# Fitting a minibinder to tRNA 2-thiouridine synthesizing protein A

How does a small helical protein cover a nonpolar patch ringed by positive charges? That is the problem posed by this site on tRNA 2-thiouridine synthesizing protein A from Halobacteria, where cysteine, proline and leucine lie among arginines.

Target sequence: MECVDVTGEVCPRPALIVRRRLSDLEPDDELLVRGDYPPAKRNLRRTCTKHGYDVEDRPPSEDRDGGFELLIRPTEAAGSRRRAEDDDRR

Starting binder, 63 residues: PSEEELEEKLERVFLELLEKYKNGGSKEEVLRELRERVKKVSGGNEDIIDLMVDSFEIAIEEQ

Predicted structure:
Amino acid sequence: MECVDVTGEVCPRPALIVRRRLSDLEPDDELLVRGDYPPAKRNLRRTCTKHGYDVEDRPPSEDRDGGFELLIRPTEAAGSRRRAEDDDRR
Amino acid sequence: PSEEELEEKLERVFLELLEKYKNGGSKEEVLRELRERVKKVSGGNEDIIDLMVDSFEIAIEEQ
Repeated sequence: MECVDVTGEVCPRPALIVRRRLSDLEPDDELLVRGDYPPAKRNLRRTCTKHGYDVEDRPPSEDRDGGFELLIRPTEAAGSRRRAEDDDRR
Repeated sequence: PSEEELEEKLERVFLELLEKYKNGGSKEEVLRELRERVKKVSGGNEDIIDLMVDSFEIAIEEQ
């Protein structure tokens, strides 16, 4: 799992940083994004979904007031359907 | 050019146009210029253009 922290960054840097990290991400890997700027969270969710990534809101592993964590995966469109489709495609 | 160099160019364009908007520039005209300059810098990458426009609209809402 790859991690990136965009705390203290403001638009457009969080989206640009995450885009770069996702472009290097292996298809079976994931990117955990941490930040503290709510508009960046909204931006990241929108842009990552547009590019076919699965985006999951995660509660922070620590008590981080005002922060966010997003788990971003290369798309399998639907996790449960991915399991069924993988069986069919093999 | 490296991805970092691309990002630096994109950020510069973004900040210049945000400043123009803050100084009284028209939202529509600034966004049009943003799309044109990002298109030039990114080689017409629609995903980057959309990302930059979305980020810009969010940034001006914070103003």

All structures and binding effects here are model predictions, and experiments might show something different. Mutations are always in the binder, and the partners they touch belong to the target. Each variant is compared with its parent sequence, the best design so far.

## 1. D54Q and E62L

On binder helix 3, D54 forms salt bridges with target R46 and K50, while E62 rests against P39. Good or bad for binding: D54Q with E62L?

Result: Neither, as predicted, so the parent stays. Q54 trades the bridges for a hydrogen bond to target T47, which may compensate, and L62 still meets P39.

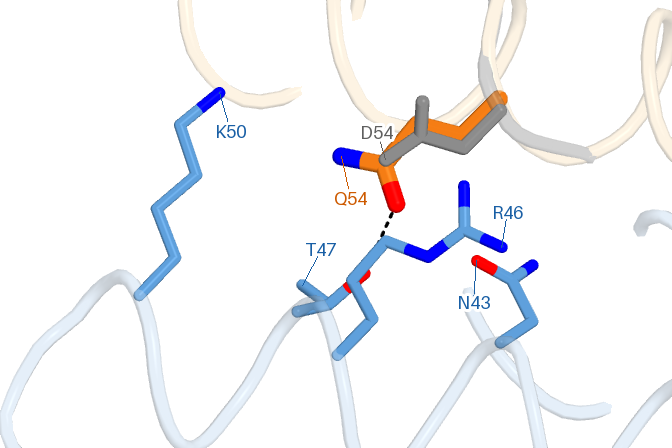
D54Q beside target R46, T47 and K50, with the old side chain gray, the new one orange and target residues blue. Each close-up shows one of several predicted models, with close polar atoms joined by dashes; a bond that most other predictions lack is treated as absent in the text.

## 2. A59M and E62D

Also on helix 3, A59 grazes target C11 and E62 touches P39. Should A59M with E62D be considered a downgrade?

Result: No, a predicted lateral move, and it is not kept. M59 settles against C11 and D62 pairs with R42, but binder E7 loses its packing against R20, perhaps offsetting those gains.

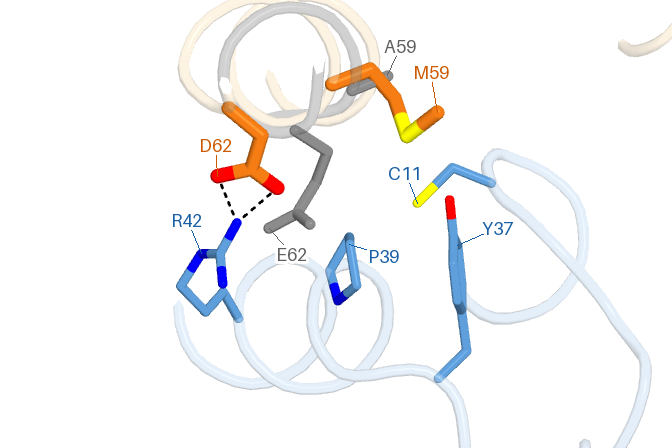
A59M and E62D near target C11, P39 and R42, with the old binder overlaid on the new pose.

## 3. F14P and L51A

F14 on helix 1 covers target C11 and P12; L51 on helix 3 contacts A15, L16, R19 and T47. Do F14P and L51A reduce binding?

Result: Yes, predicted binding falls sharply, and the parent stays. No reliable pose emerges. Proline may disrupt the helix and alanine may leave a cavity.

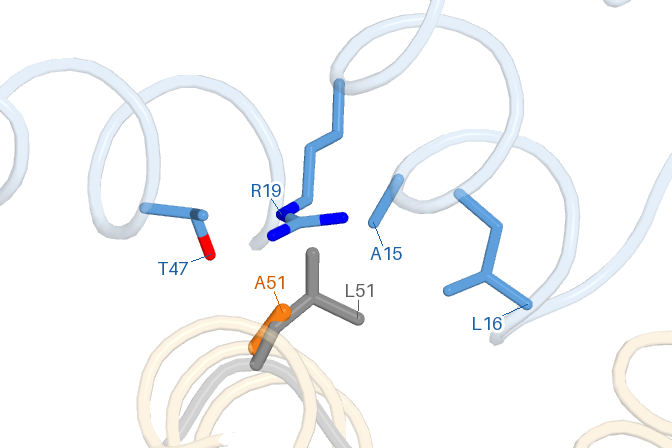
L51A with target A15, L16, R19 and T47.

## 4. L51I and E62Q

L51 occupies that same pocket, and E62 lies against target P39. Do L51I and E62Q make a weaker binder?

Result: Stronger, in fact, by prediction, and this becomes the parent sequence. Both residues keep their partners. Binder D54 gains contact with target T47, while E7 loses packing against R20 and D47 its hydrogen bond to H51. These contacts do not clearly explain the gain.

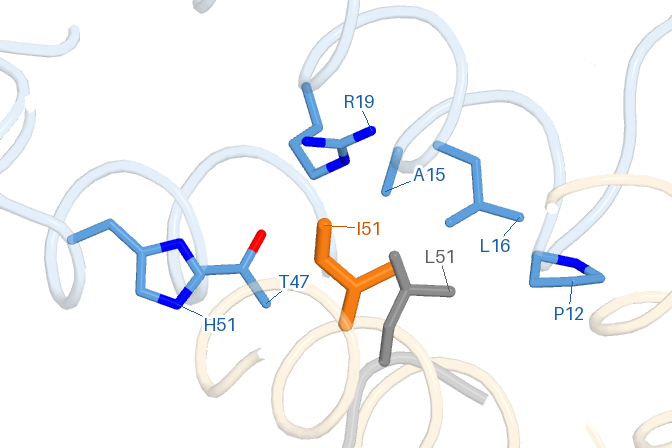
L51I among target A15, L16, R19 and T47.

## 5. I48Y and M52Y

On helix 3, I48 leans on target R19, and M52 on P12 and L16. Are I48Y and M52Y good or bad for binding?

Result: Bad, in the prediction, so both are dropped. Y48 adds L16 and a hydrogen bond to R19, and Y52 keeps methionine's partners. Yet binder E3, L10 and E11 lose packing, suggesting that the added bulk displaces helix 1.

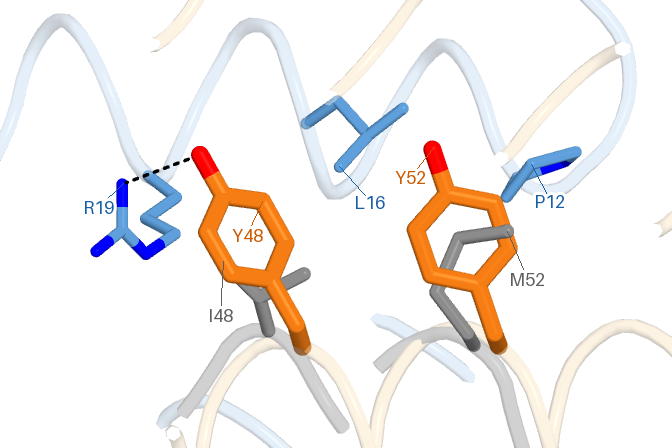
I48Y and M52Y with target P12, L16 and R19.

## 6. E3P and I48L

E3 on helix 1 pairs with target R19 and touches R20; I48 also meets R19. Is E3P with I48L a downgrade?

Result: Yes, a predicted downgrade, and the parent stays. L48 retains R19, but P3 has no lasting contact and binder I51 loses L16. The missing salt bridge may contribute.

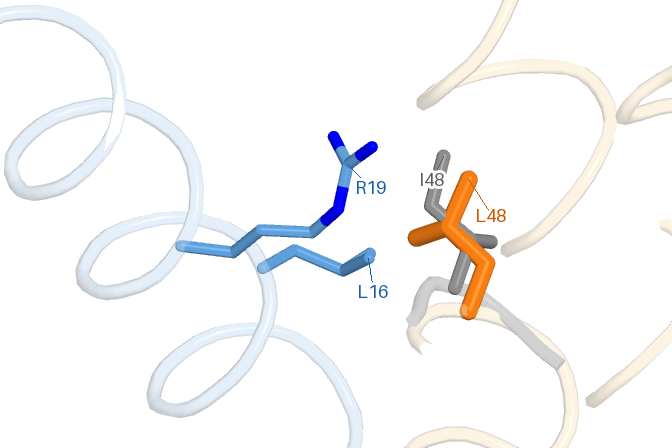
I48L beside target L16 and R19.

## 7. F14Y and I58V

F14 covers target C11 and P12, while I58 on helix 3 meets P39 and N43. Do F14Y and I58V reduce binding?

Result: Yes, modelled binding drops, and neither is kept. Y14 holds both partners, but V58 loses N43. Either the added hydroxyl or the shorter side chain could be responsible.

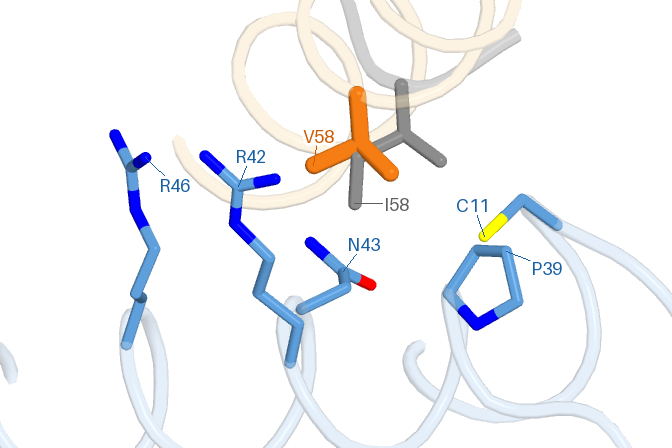
I58V near target C11, P39 and N43.

## 8. D47T and I48Y

D47 on helix 3 touches target H51 and pairs with R81; I48 contacts R19. Would D47T with I48Y weaken the binder?

Result: Not weaker, just equivalent in the model, so the parent stays. The threonine touches R19 and hydrogen-bonds to H51, while Y48 reaches L16 and hydrogen-bonds to R19. Tyrosine seems tolerable here, casting suspicion on M52Y in variant 5.

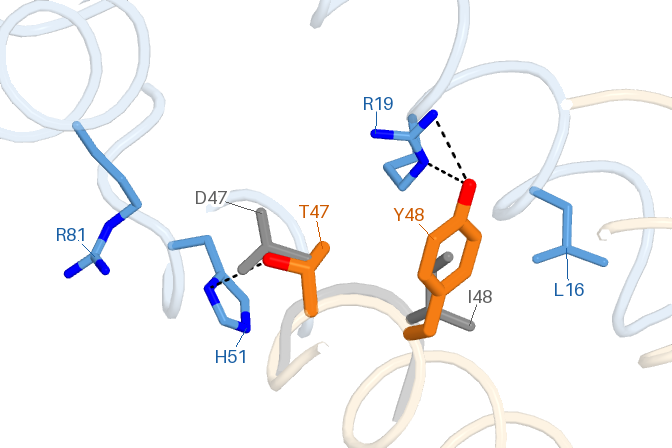
D47T and I48Y with target L16, R19, H51 and R81.

## 9. F14V and E46W

F14 sits against target C11 and P12, whereas E46 on helix 3 only brushes H51. Good or bad: F14V with E46W?

Result: Bad for predicted binding, and both are discarded. V14 makes no persistent contact, and W46 hardly reaches H51. Losing the aromatic ring's coverage is the likelier cause.

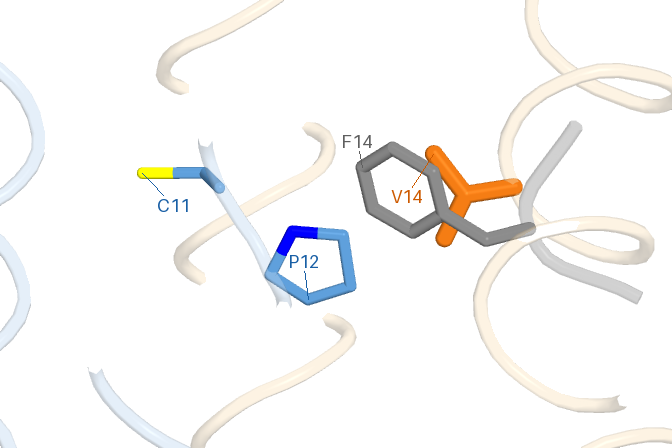
F14V beside target C11 and P12.

## 10. E3D and E11Q

On helix 1, E3 forms a salt bridge with target R19, and E11 with R13. Should we count E3D with E11Q as a downgrade?

Result: No, essentially a sideways step in the prediction, and the parent stays. D3 touches only R20, and Q11 hydrogen-bonds to R13. Neither bridge appears essential, so variant 6 probably suffers from more than a lost bridge.

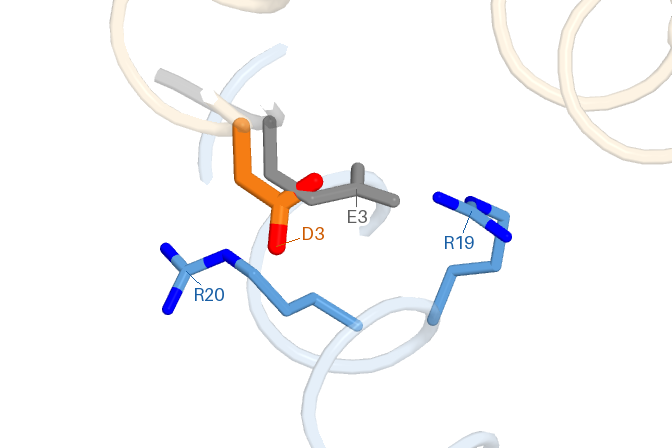
E3D with target R19 and R20.

## 11. E7D and E46I

E7 on helix 1 touches target L16 and pairs with R20; E46 skims H51. Do E7D and E46I reduce binding?

Result: Yes, computed binding declines, so neither is retained. D7 keeps both interactions, and I46 loses only a marginal one. The contacts leave this loss unexplained.

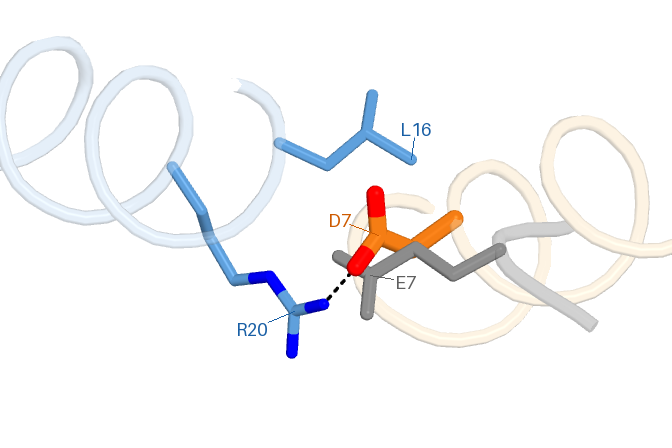
E7D beside target L16 and R20.

## 12. L10R and D50H

L10 on helix 1 rests on target L16; D50 on helix 3 pairs with K50 and hydrogen-bonds to H51. Is the binder weaker with L10R and D50H?

Result: Yes, predicted to be far weaker, and the parent stays. Neither new residue holds a contact, and binder E3 and E7 lose interactions too. Adding a positive charge and removing a negative one probably suits this basic surface poorly.

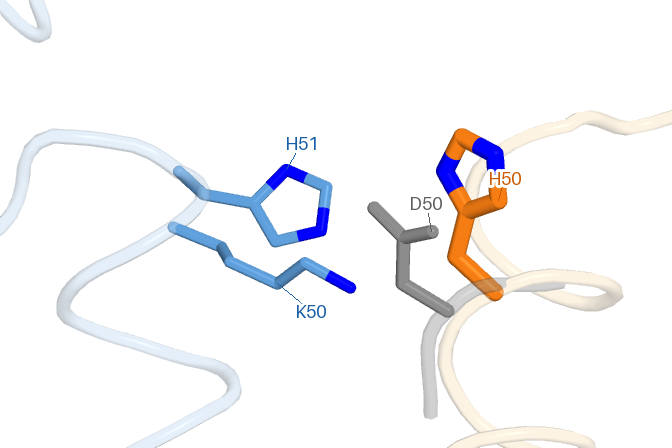
D50H with target K50 and H51.

## 13. I48Q and I51V

I48 meets target R19, and I51 spans A15, L16, R19 and T47. Are I48Q and I51V good or bad for binding?

Result: Bad, by prediction, and both are dropped. Q48 hydrogen-bonds to R19, but V51 retains only target T47. Valine seems too short for the pocket.

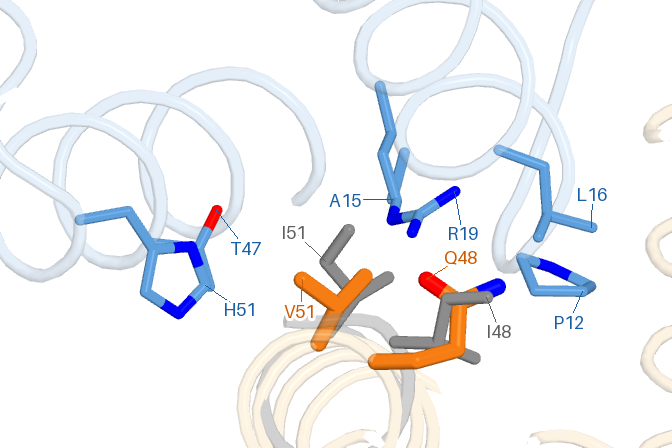
I48Q and I51V among target A15, L16, R19 and T47.

## 14. I58V and E61W

Late in helix 3, I58 touches target P39 and N43, and E61 pairs with R42. Is I58V with E61W a step down?

Result: Yes, a modelled downgrade, so the parent stays. V58 keeps both partners this time, while W61 scarcely reaches R42. The lost bridge may matter, although both variants carrying I58V fare worse.

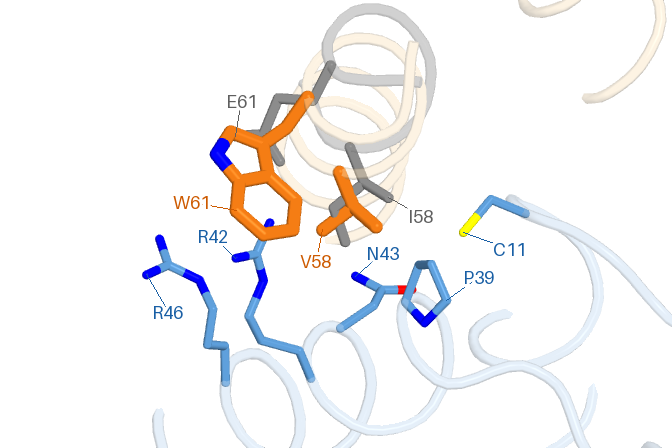
I58V and E61W near target P39, R42 and N43.

## 15. E4L and S55A

E4 on helix 1 has no stable partner; S55 on helix 3 lies against target C11 and P12 and hydrogen-bonds to N43. Do E4L and S55A reduce binding?

Result: No, they greatly increase predicted binding, giving a new parent sequence. L4 merely grazes R20. A55 keeps C11 and P12, and target N43 now hydrogen-bonds to the backbone of binder I51. Alanine plausibly helps by favoring the helix and avoiding a buried hydroxyl, though L4 may contribute.

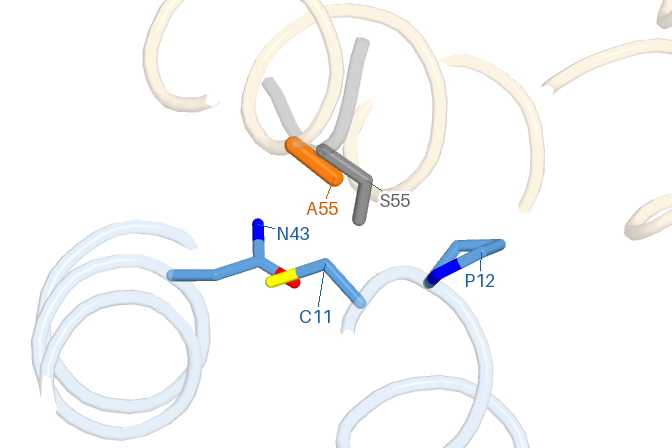
S55A with target C11, P12 and N43.

## 16. E8P and L10K

Within helix 1, E8 brushes target R13 and L10 contacts L16. Would E8P with L10K make a weaker binder?

Result: Yes, much weaker in the model, and neither is kept. P8 has no regular partner, K10 hardly meets L16, and binder E3 loses its bridge to R19. Proline may distort the helix, and lysine is probably a poor substitute for leucine near arginines.

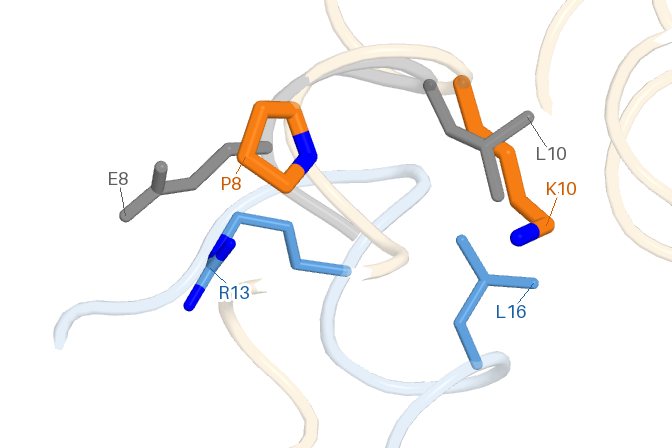
E8P and L10K beside target R13 and L16.

## 17. D47E and A55S

D47 touches target H51, and A55 sits on C11 and P12. Good or bad for binding: D47E with A55S?

Result: Very bad, as computed, so the parent stays. E47 adds contact with R19. S55 reclaims N43, and the backbone hydrogen bond from binder I51 disappears. This mirrors variant 15 and points to position 55, although neither variant isolates it.

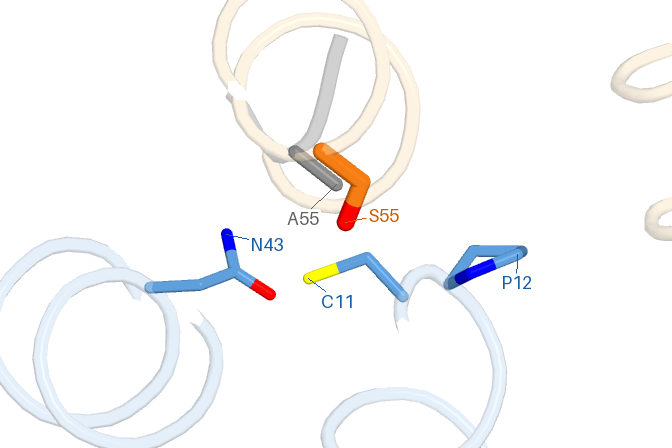
A55S with target C11, P12 and N43.

## 18. D47M and A59V

D47 rests against target H51, while A59 has no consistent contact. Should D47M with A59V be considered a downgrade?

Result: No, a predicted upgrade, and it becomes the parent sequence. M47 spreads across R19, H51 and Y53, and V59 reaches C11. Target K50 switches its salt bridge from binder D50 to D54. Extra nonpolar packing at either position could explain the gain.

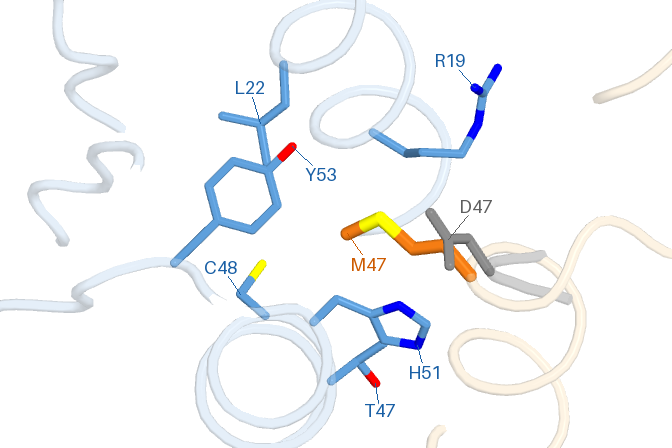
D47M among target R19, H51 and Y53.

## 19. E46G and I48L

E46 only skims target H51, and I48 leans on R19. Do E46G and I48L reduce binding?

Result: No, predicted binding holds, and the parent stays. G46 and L48 preserve those contacts. Leucine's apparent acceptability makes E3P the likelier problem in variant 6.

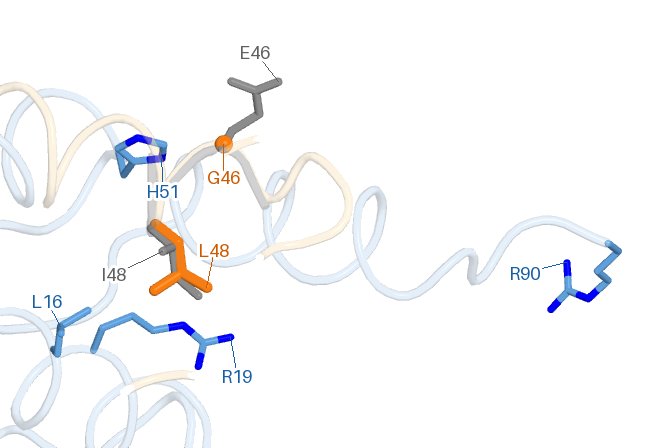
E46G and I48L near target L16, R19 and H51.

## What this target wants

The best design is variant 18, which carries E4L, D47M, L51I, S55A, A59V and E62Q and is predicted to bind far better than the start.

Final sequence: PSELELEEKLERVFLELLEKYKNGGSKEEVLRELRERVKKVSGGNEMIIDIMVDAFEIVIEQQ

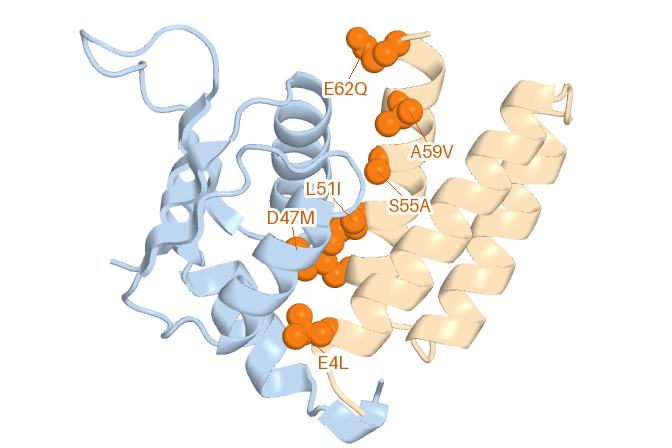
The final complex, with the target pale blue, the binder pale orange and side chains that differ from the start as orange spheres.

The predictions favor a closely fitted nonpolar center. Binder F14 and a small A55 cover target C11 and P12, L10 and M52 meet L16, and I51 fills the pocket beside A15. Binder M47, I58 and V59 extend that surface. Around it, acidic E3, E7, E11 and D54 face the target's basic residues, though some salt bridges appear dispensable and positions 48 and 62 accept several side chains.

Because the mutations come in pairs, individual preferences remain inferences. The predictions argue against prolines in helix 1, positive charge at binder position 10, smaller side chains at 14, 51 or 58, tyrosine at 52, and serine at 55.